Side-chain replacements in a minibinder against a pneumococcal LanC family protein

The starting design is an 85-residue minibinder that lays two helices and their connecting loop against a lanthionine synthetase LanC family protein from Streptococcus pneumoniae.

Target sequence: FQYSLLFGDAGYLWLLLHLFSISKNQYYLQLANVTAKKLIENYDTLEEIDFALGKSGVLLSLIKYYQFTNDNTLKTFIHNSIWGNLSLFPTKRYSQRKHFRL

Starting design: PSEEEEKEREEAKELLKRLIAKLEKEMKEVKEEIEEVEEILESGEYEEDISEEQYKYILKMLKTELAMDSGTKAFAEGVLAKLNN

Predicted structure:
């Protein structure tokens, strides 16, 4: 569960991003960058797929990271990973609906 | 308490107030998205290229985000209340 939203690094990333957004303290962003890289590198090793313990919770935190950083290198990873979990390809509607999500 | 400690306490209160305000704004936006997705699922009038299963996944993700925002806000409010005493 070390990467999870509830018990791990995904929850830590969520908190760091909010602390950065309100303080503009680069230290929180630096920690967020390291944490996000770790989550991306370990994403495929996760056995759980749910929001609390698994891949979906990690994706939620990484979407938030993308929203705060606009890091385009993450956009493709997040896009493919969201729809890869559903075994369905993402559509035009989802991308147009909320630009800050992707 | 020293002048420095009083300054740090007031800075922490200000950060917590800003965090609470940001979370309230995010919660409002997420609730609106939840309502839109729920309406689509009830009507069965799906947009092209988005399946019922995909809408159900998006809804669960939005509800999880709302829960995270709500829990973080409640915690921040509790800390702020303690700092005011």

The binder's first helix runs past target His18 and Ile22, its loop lies by target Arg93 and Tyr94, and its second helix covers target Trp14, Phe51 and Leu60. All structures are computed, not measured, and each effect comes from comparing predicted interfaces. Every variant is built on the best design so far, called the parent. Replacements always refer to binder residues.

1. The first variant changes Leu19 to Arg, Glu33 to Arg and Glu65 to Phe. Leu19 rests on target His18 and Ile22, Glu33 grazes target Arg97 and Lys98, and Glu65 lies against target Trp14 and Leu60 while pairing with target Lys64. Here the replacements sharply lower predicted binding. No reliable pose emerges; added positive charge and the lost salt bridge are both plausible causes.

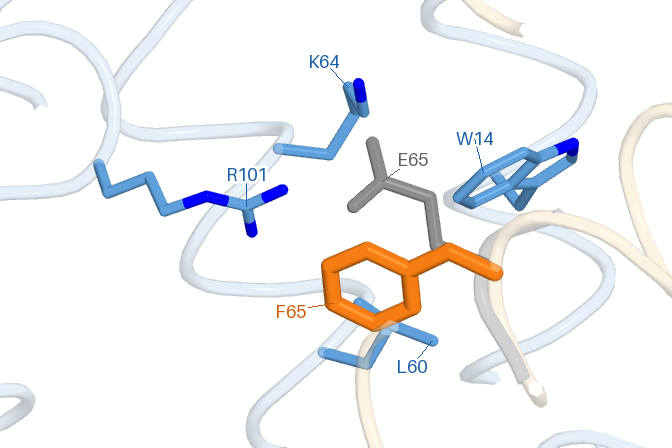
Glu65 to Phe, laid onto the parent's pose near target Trp14, Leu60 and Lys64, with the old side chain gray, the new one orange and target residues blue. Throughout, dashed lines are the polar contacts of just the one model drawn; a bond that most other predictions lack is treated as absent in the text.

2. Arg18 to Ile and Leu19 to Trp alter two residues at target Ile22: the first hydrogen-bonds to its backbone, and the second packs against it. The predicted effect on binding, judged against the parent, is a reduction. The pose is uncertain, but isoleucine cannot make that bond and tryptophan may be too bulky.

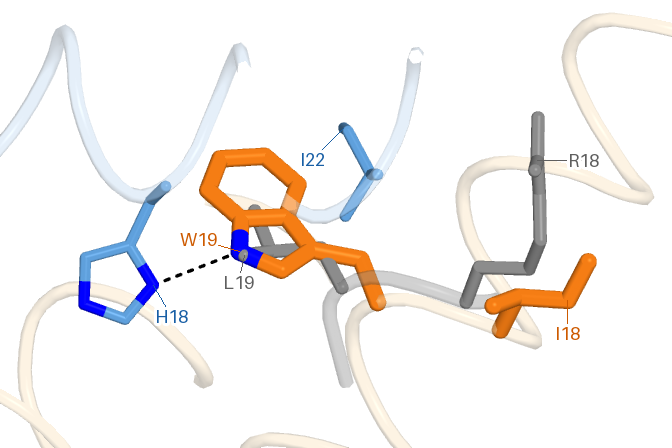
Arg18 to Ile and Leu19 to Trp beside target His18 and Ile22.

3. Glu26 to Lys replaces a first-helix carboxylate that hydrogen-bonds to target His18 and pairs with target Lys64. On this prediction, the replacement would make binding much weaker. The model cannot place the variant with confidence, perhaps because this parent depends on those two polar links.

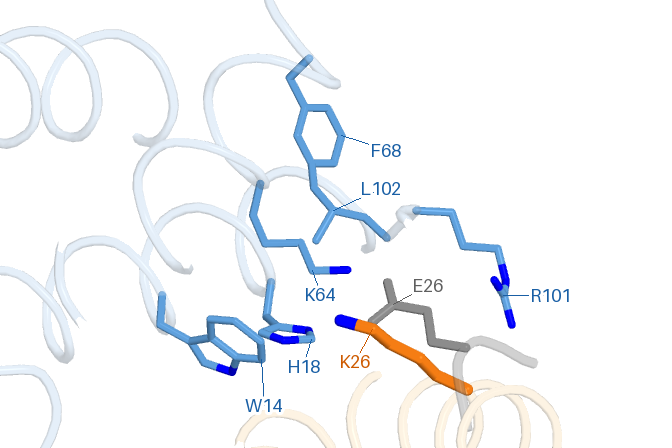
Glu26 to Lys near target Trp14, His18 and Lys64.

4. Glu47 to Gly is combined with Tyr57 to Arg. In the loop, Glu47 pairs with target Arg93; on the second helix, Tyr57 contacts target Phe51 and Leu86 and hydrogen-bonds to target Ser56. The combination is predicted to be strongly unfavorable for binding. No dependable pose results, and either the lost charge pair or the lost ring could be responsible.

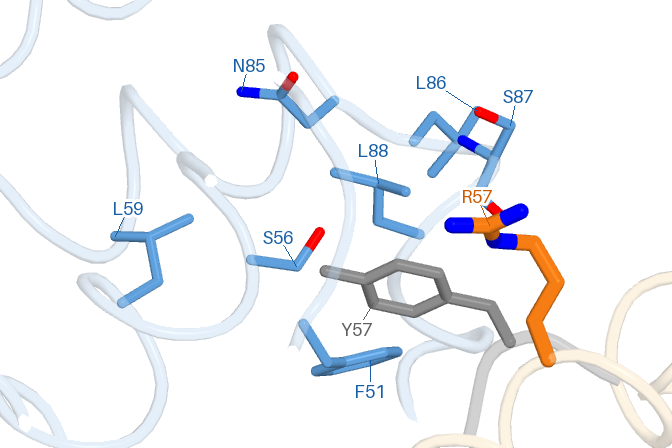
Tyr57 to Arg near target Phe51, Ser56 and Leu86.

5. Tyr57 to Arg now comes with Glu47 to Asp, which shortens the acid facing target Arg93. Should the binder carry both, its affinity is expected to fall. The pose is again unresolved. Retaining the charge may soften the loss, while the shared arginine probably suits the nonpolar surface around target Phe51 poorly.

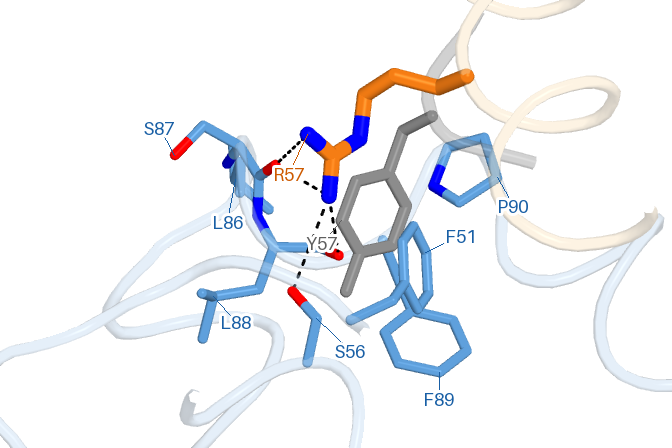
Tyr57 to Arg among target Phe51, Ser56, Leu86 and Leu88.

6. Lys22 to Gln changes a first-helix residue lying against target Ser21 and Phe68. Once it is made, the modelled interaction is strengthened, and this variant becomes the parent. Gln22 settles on target Ile22, and binder Tyr57 gains a hydrogen bond to target Asn85. An uncharged side chain probably sits more easily on this partly nonpolar patch.

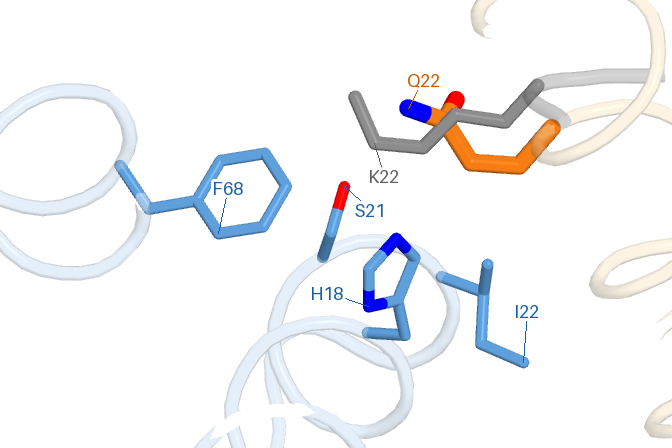
Lys22 to Gln near target His18, Ser21, Ile22 and Phe68.

7. Val37 to Ala and Glu47 to Val affect residues that only brush target Arg97 in this parent, with Val37 also near target His99. Here the pair keeps predicted binding steady, and the parent stays. Neither new residue holds a lasting contact, and binder Tyr57 loses its bond to target Asn85. Both positions appear peripheral.

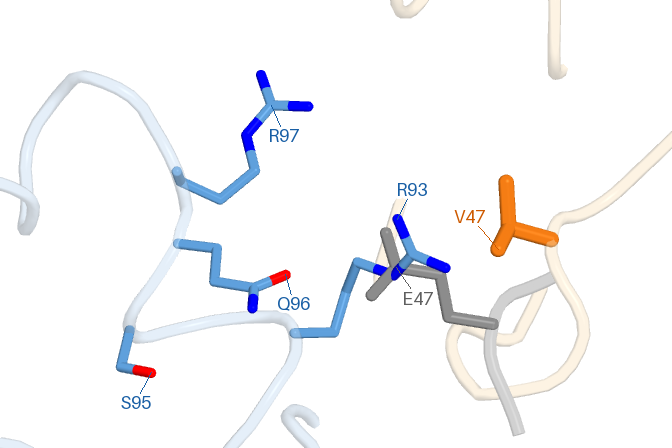
Glu47 to Val near target Arg93 and Arg97.

8. Arg18 to Val, Glu26 to Trp and Tyr57 to Ser replace hydrogen-bonding partners of the target's Ile22 backbone, His18, and Ser56 and Asn85, respectively. The computed effect on binding is a large reduction. No trustworthy pose remains. Disturbing both helices at once is probably too much, though no single replacement can be blamed.

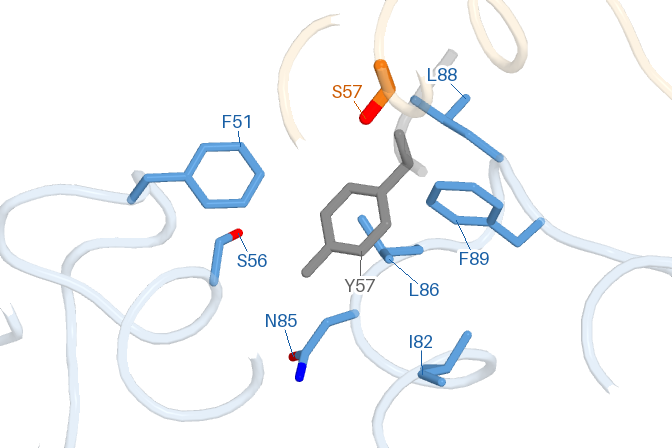
Tyr57 to Ser near target Phe51, Ser56, Asn85 and Leu86.

9. Asp69 to Ser and Ala74 to Thr both fall on the second helix. Asp69 skims target Trp14 and His18, while Ala74 has no regular contact. On this prediction, the pair would make binding stronger, so both are carried forward. Ser69 still skims target Trp14 and Thr74 stays clear, while the bonds from binder Glu26 to target Lys64 and binder Tyr57 to target Asn85 lapse. The contacts do not explain the gain, though removing a charge beside an aromatic ring may help.

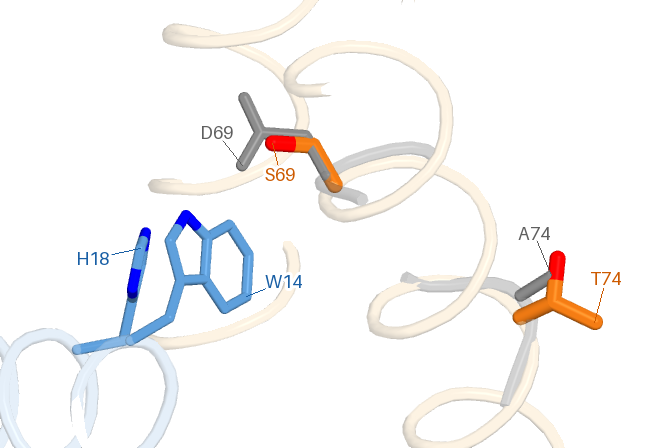
Asp69 to Ser and Ala74 to Thr, with target Trp14 and His18.

10. Gln22 to Ser is paired with Glu26 to Arg. Gln22 hydrogen-bonds to target Ser21 and touches target Ile22; Glu26 hydrogen-bonds to target His18. The pair is predicted to be neutral for binding and is not kept. Ser22 makes little contact, and Arg26 lies on target His18, near the like charge of target Lys64. Binder Leu23 newly meets target Trp14 and His18, which may compensate. Positive charge at position 26 may also cost less now that the parent has no salt bridge there.

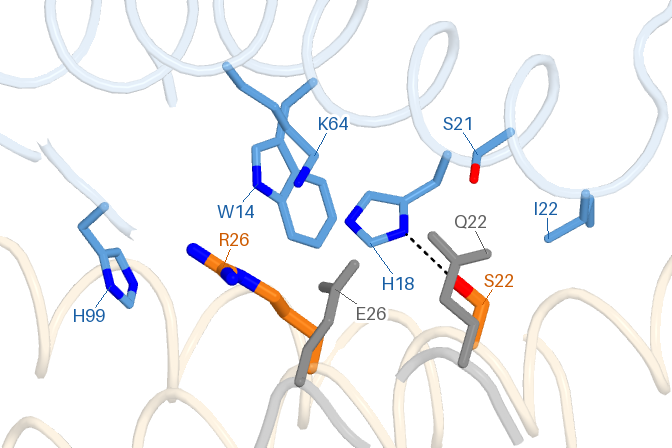
Gln22 to Ser and Glu26 to Arg near target His18, Ser21, Ile22 and Lys64.

11. Ile50 to Met changes a loop residue in faint contact with target Pro90 and Arg93. Should the binder carry it, its predicted affinity will hold steady, so the parent is retained. Met50 reaches target Tyr94 and binder Tyr57 regains target Asn85, but binder Asp49 leaves target Arg93. These shifts may cancel.

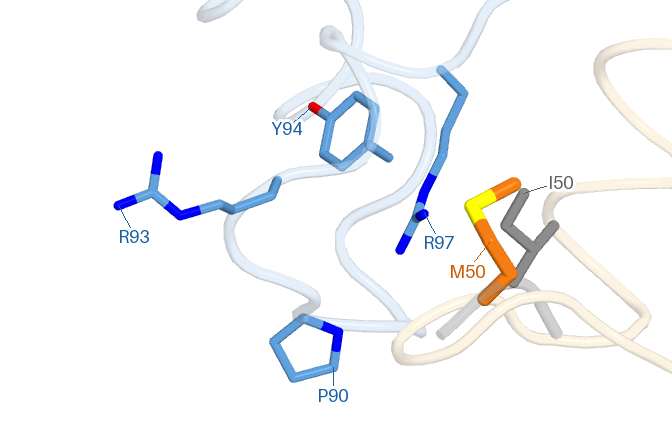
Ile50 to Met near target Pro90, Arg93 and Tyr94.

12. The next variant combines Arg18 to Lys, Gln22 to Leu and Glu65 to Leu. Arg18 and Gln22 both touch target Ile22, hydrogen-bonding to its backbone and to target Ser21 respectively; Glu65 bonds to target Lys64 and His99. Once these are made, the predicted interaction is strengthened, and all three pass into the parent. Lys18 rests on target Ile22, Leu22 on target His18 and Ile22, and Leu65 on target His99, while binder Leu23 gains target Trp14. Nonpolar packing seems to outweigh the lost polar bonds, although the credit cannot be divided.

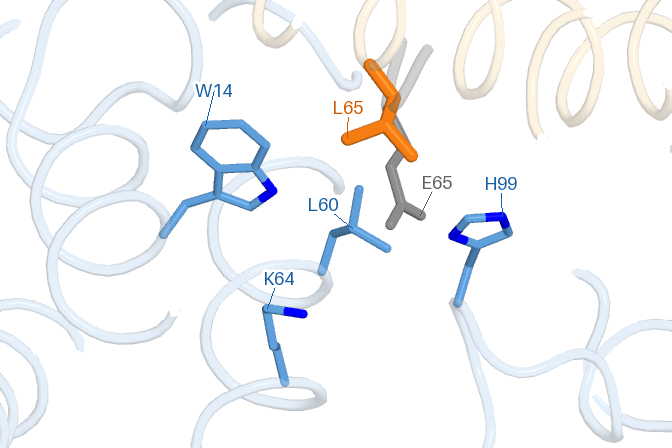
Glu65 to Leu among target Trp14, Leu60, Lys64 and His99.

13. Thr64 to Arg replaces a small second-helix residue seated against target Phe51 and Ala52. Here the replacement greatly lowers computed binding. The variant has no well-defined pose, suggesting that this close-fitting site cannot take a long, charged side chain.

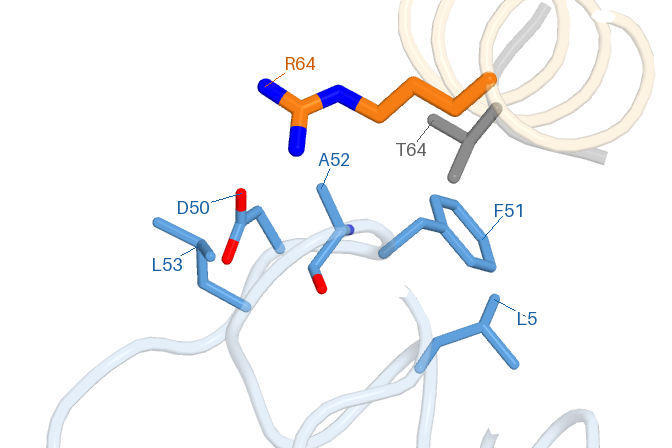
Thr64 to Arg, laid onto the parent's pose near target Leu5, Phe51 and Ala52.

14. Lys13 to Ile and Val30 to Ala lie on the first helix, where Lys13 has no stable target contact and Val30 just reaches target His99. The predicted effect on binding is an improvement, and the variant becomes the parent. Neither new residue engages the target steadily. Binder Leu19 gains target His18 and binder Met68 gains target Leu6, while binder Leu15 leaves target Tyr28, so the benefit may come indirectly from how the helices sit.

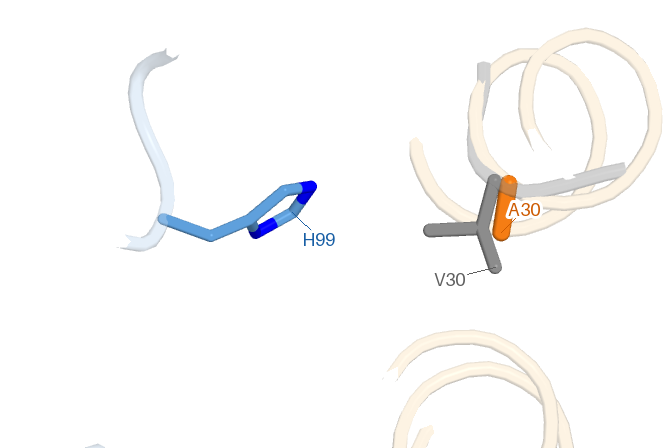
Val30 to Ala beside target His99.

15. Leu22 to Met accompanies Thr64 to Val. Leu22 covers target His18 and Ile22, and Thr64 meets target Phe51 and Ala52. On this prediction, the pair would make binding far weaker. Met22 adds target Ser21, but Val64 loses target Ala52, and binder Leu15, Leu19 and Met61 each lose a contact as others form elsewhere. Either replacement may shift the helices, though the contacts hardly account for so large a drop.

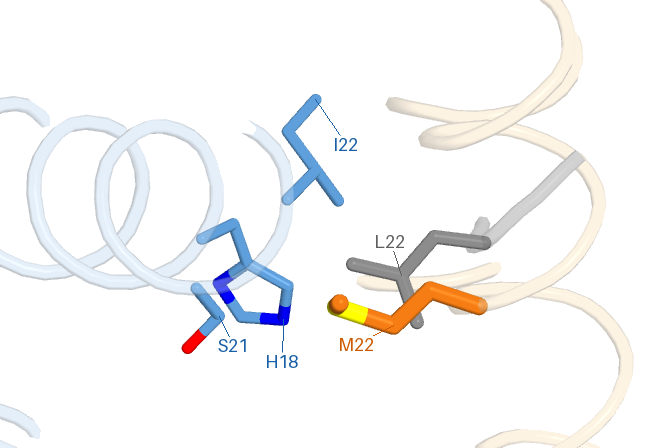
Leu22 to Met near target His18, Ser21 and Ile22.

16. Glu48 to Gly and Asn84 to Glu change a loop residue paired with target Arg93 and a residue near the C terminus with no lasting contact. The combination is computed to be unfavorable for binding. Neither new residue holds on to the target, making the lost salt bridge the likelier cause.

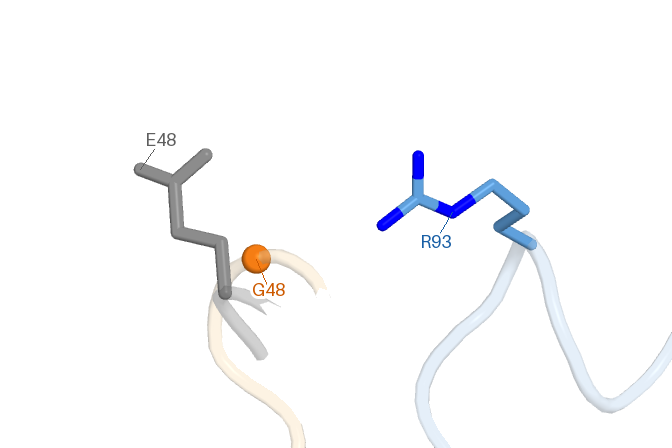
Glu48 to Gly beside target Arg93.

17. Glu33 to Asp shortens a hydrogen-bonding partner of target His99, and Ser69 to Asp restores an acid at the edge of target Trp14. Should the binder carry both, its affinity is predicted to fall. Asp33 touches target His99 without the bond, and Asp69 presses on target Trp14. Binder Glu29 also loses its salt bridge to target Lys98, and binder Leu65 leaves target His99. Shorter reach and a charge against the ring may both contribute.

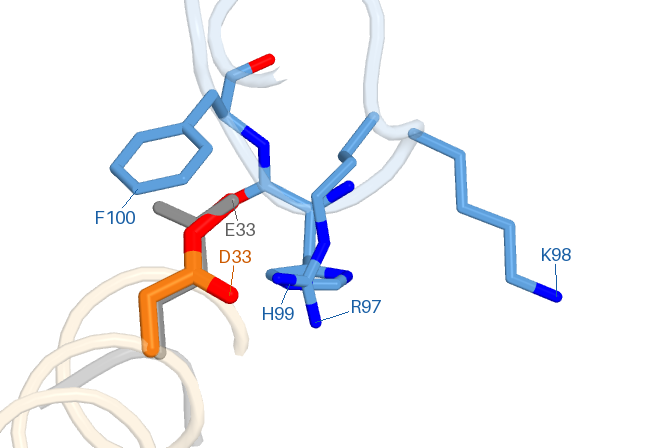
Glu33 to Asp near target Arg97, Lys98 and His99.

The best design overall is variant 14, which has a confidently modelled interface and is predicted to bind far better than the start. It carries Lys13 to Ile, Arg18 to Lys, Lys22 to Leu, Val30 to Ala, Glu65 to Leu, Asp69 to Ser and Ala74 to Thr.

Final design: PSEEEEKEREEAIELLKKLIALLEKEMKEAKEEIEEVEEILESGEYEEDISEEQYKYILKMLKTLLAMSSGTKTFAEGVLAKLNN

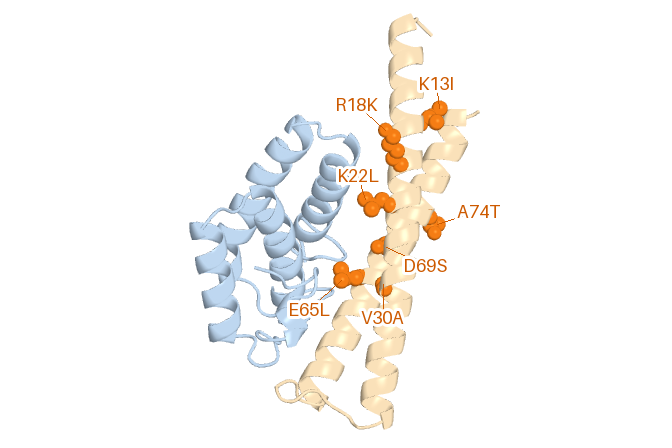
The final complex, with the target pale blue, the binder pale orange and side chains that differ from the start as orange spheres.

The predictions favor a largely nonpolar interface with acidic edges. On the first helix, binder leucines 15, 19, 22 and 23 cover target Trp14, His18, Leu19 and Ile22. On the second, binder Tyr57 offers a ring to target Phe51 and a hydroxyl to target Ser56, and the compact Thr64 fits against target Phe51 and Ala52. Binder Met61, Leu65 and Met68 extend the packing across target Leu60, His99, Leu5 and Trp14. Binder glutamates 29, 36 and 48 pair with target Lys98, Arg97 and Arg93, while glutamates 26 and 33 hydrogen-bond to target His18 and His99.

The clearest predicted liabilities, each tested alone, are arginine at binder position 64 and, in the starting design, lysine at 26; uncharged glutamine is also favored over lysine at 22. Combined replacements argue more tentatively against removing Tyr57 or Glu48, shortening Glu33, enlarging Leu19, placing an acid at 69, or pairing Met22 with Val64.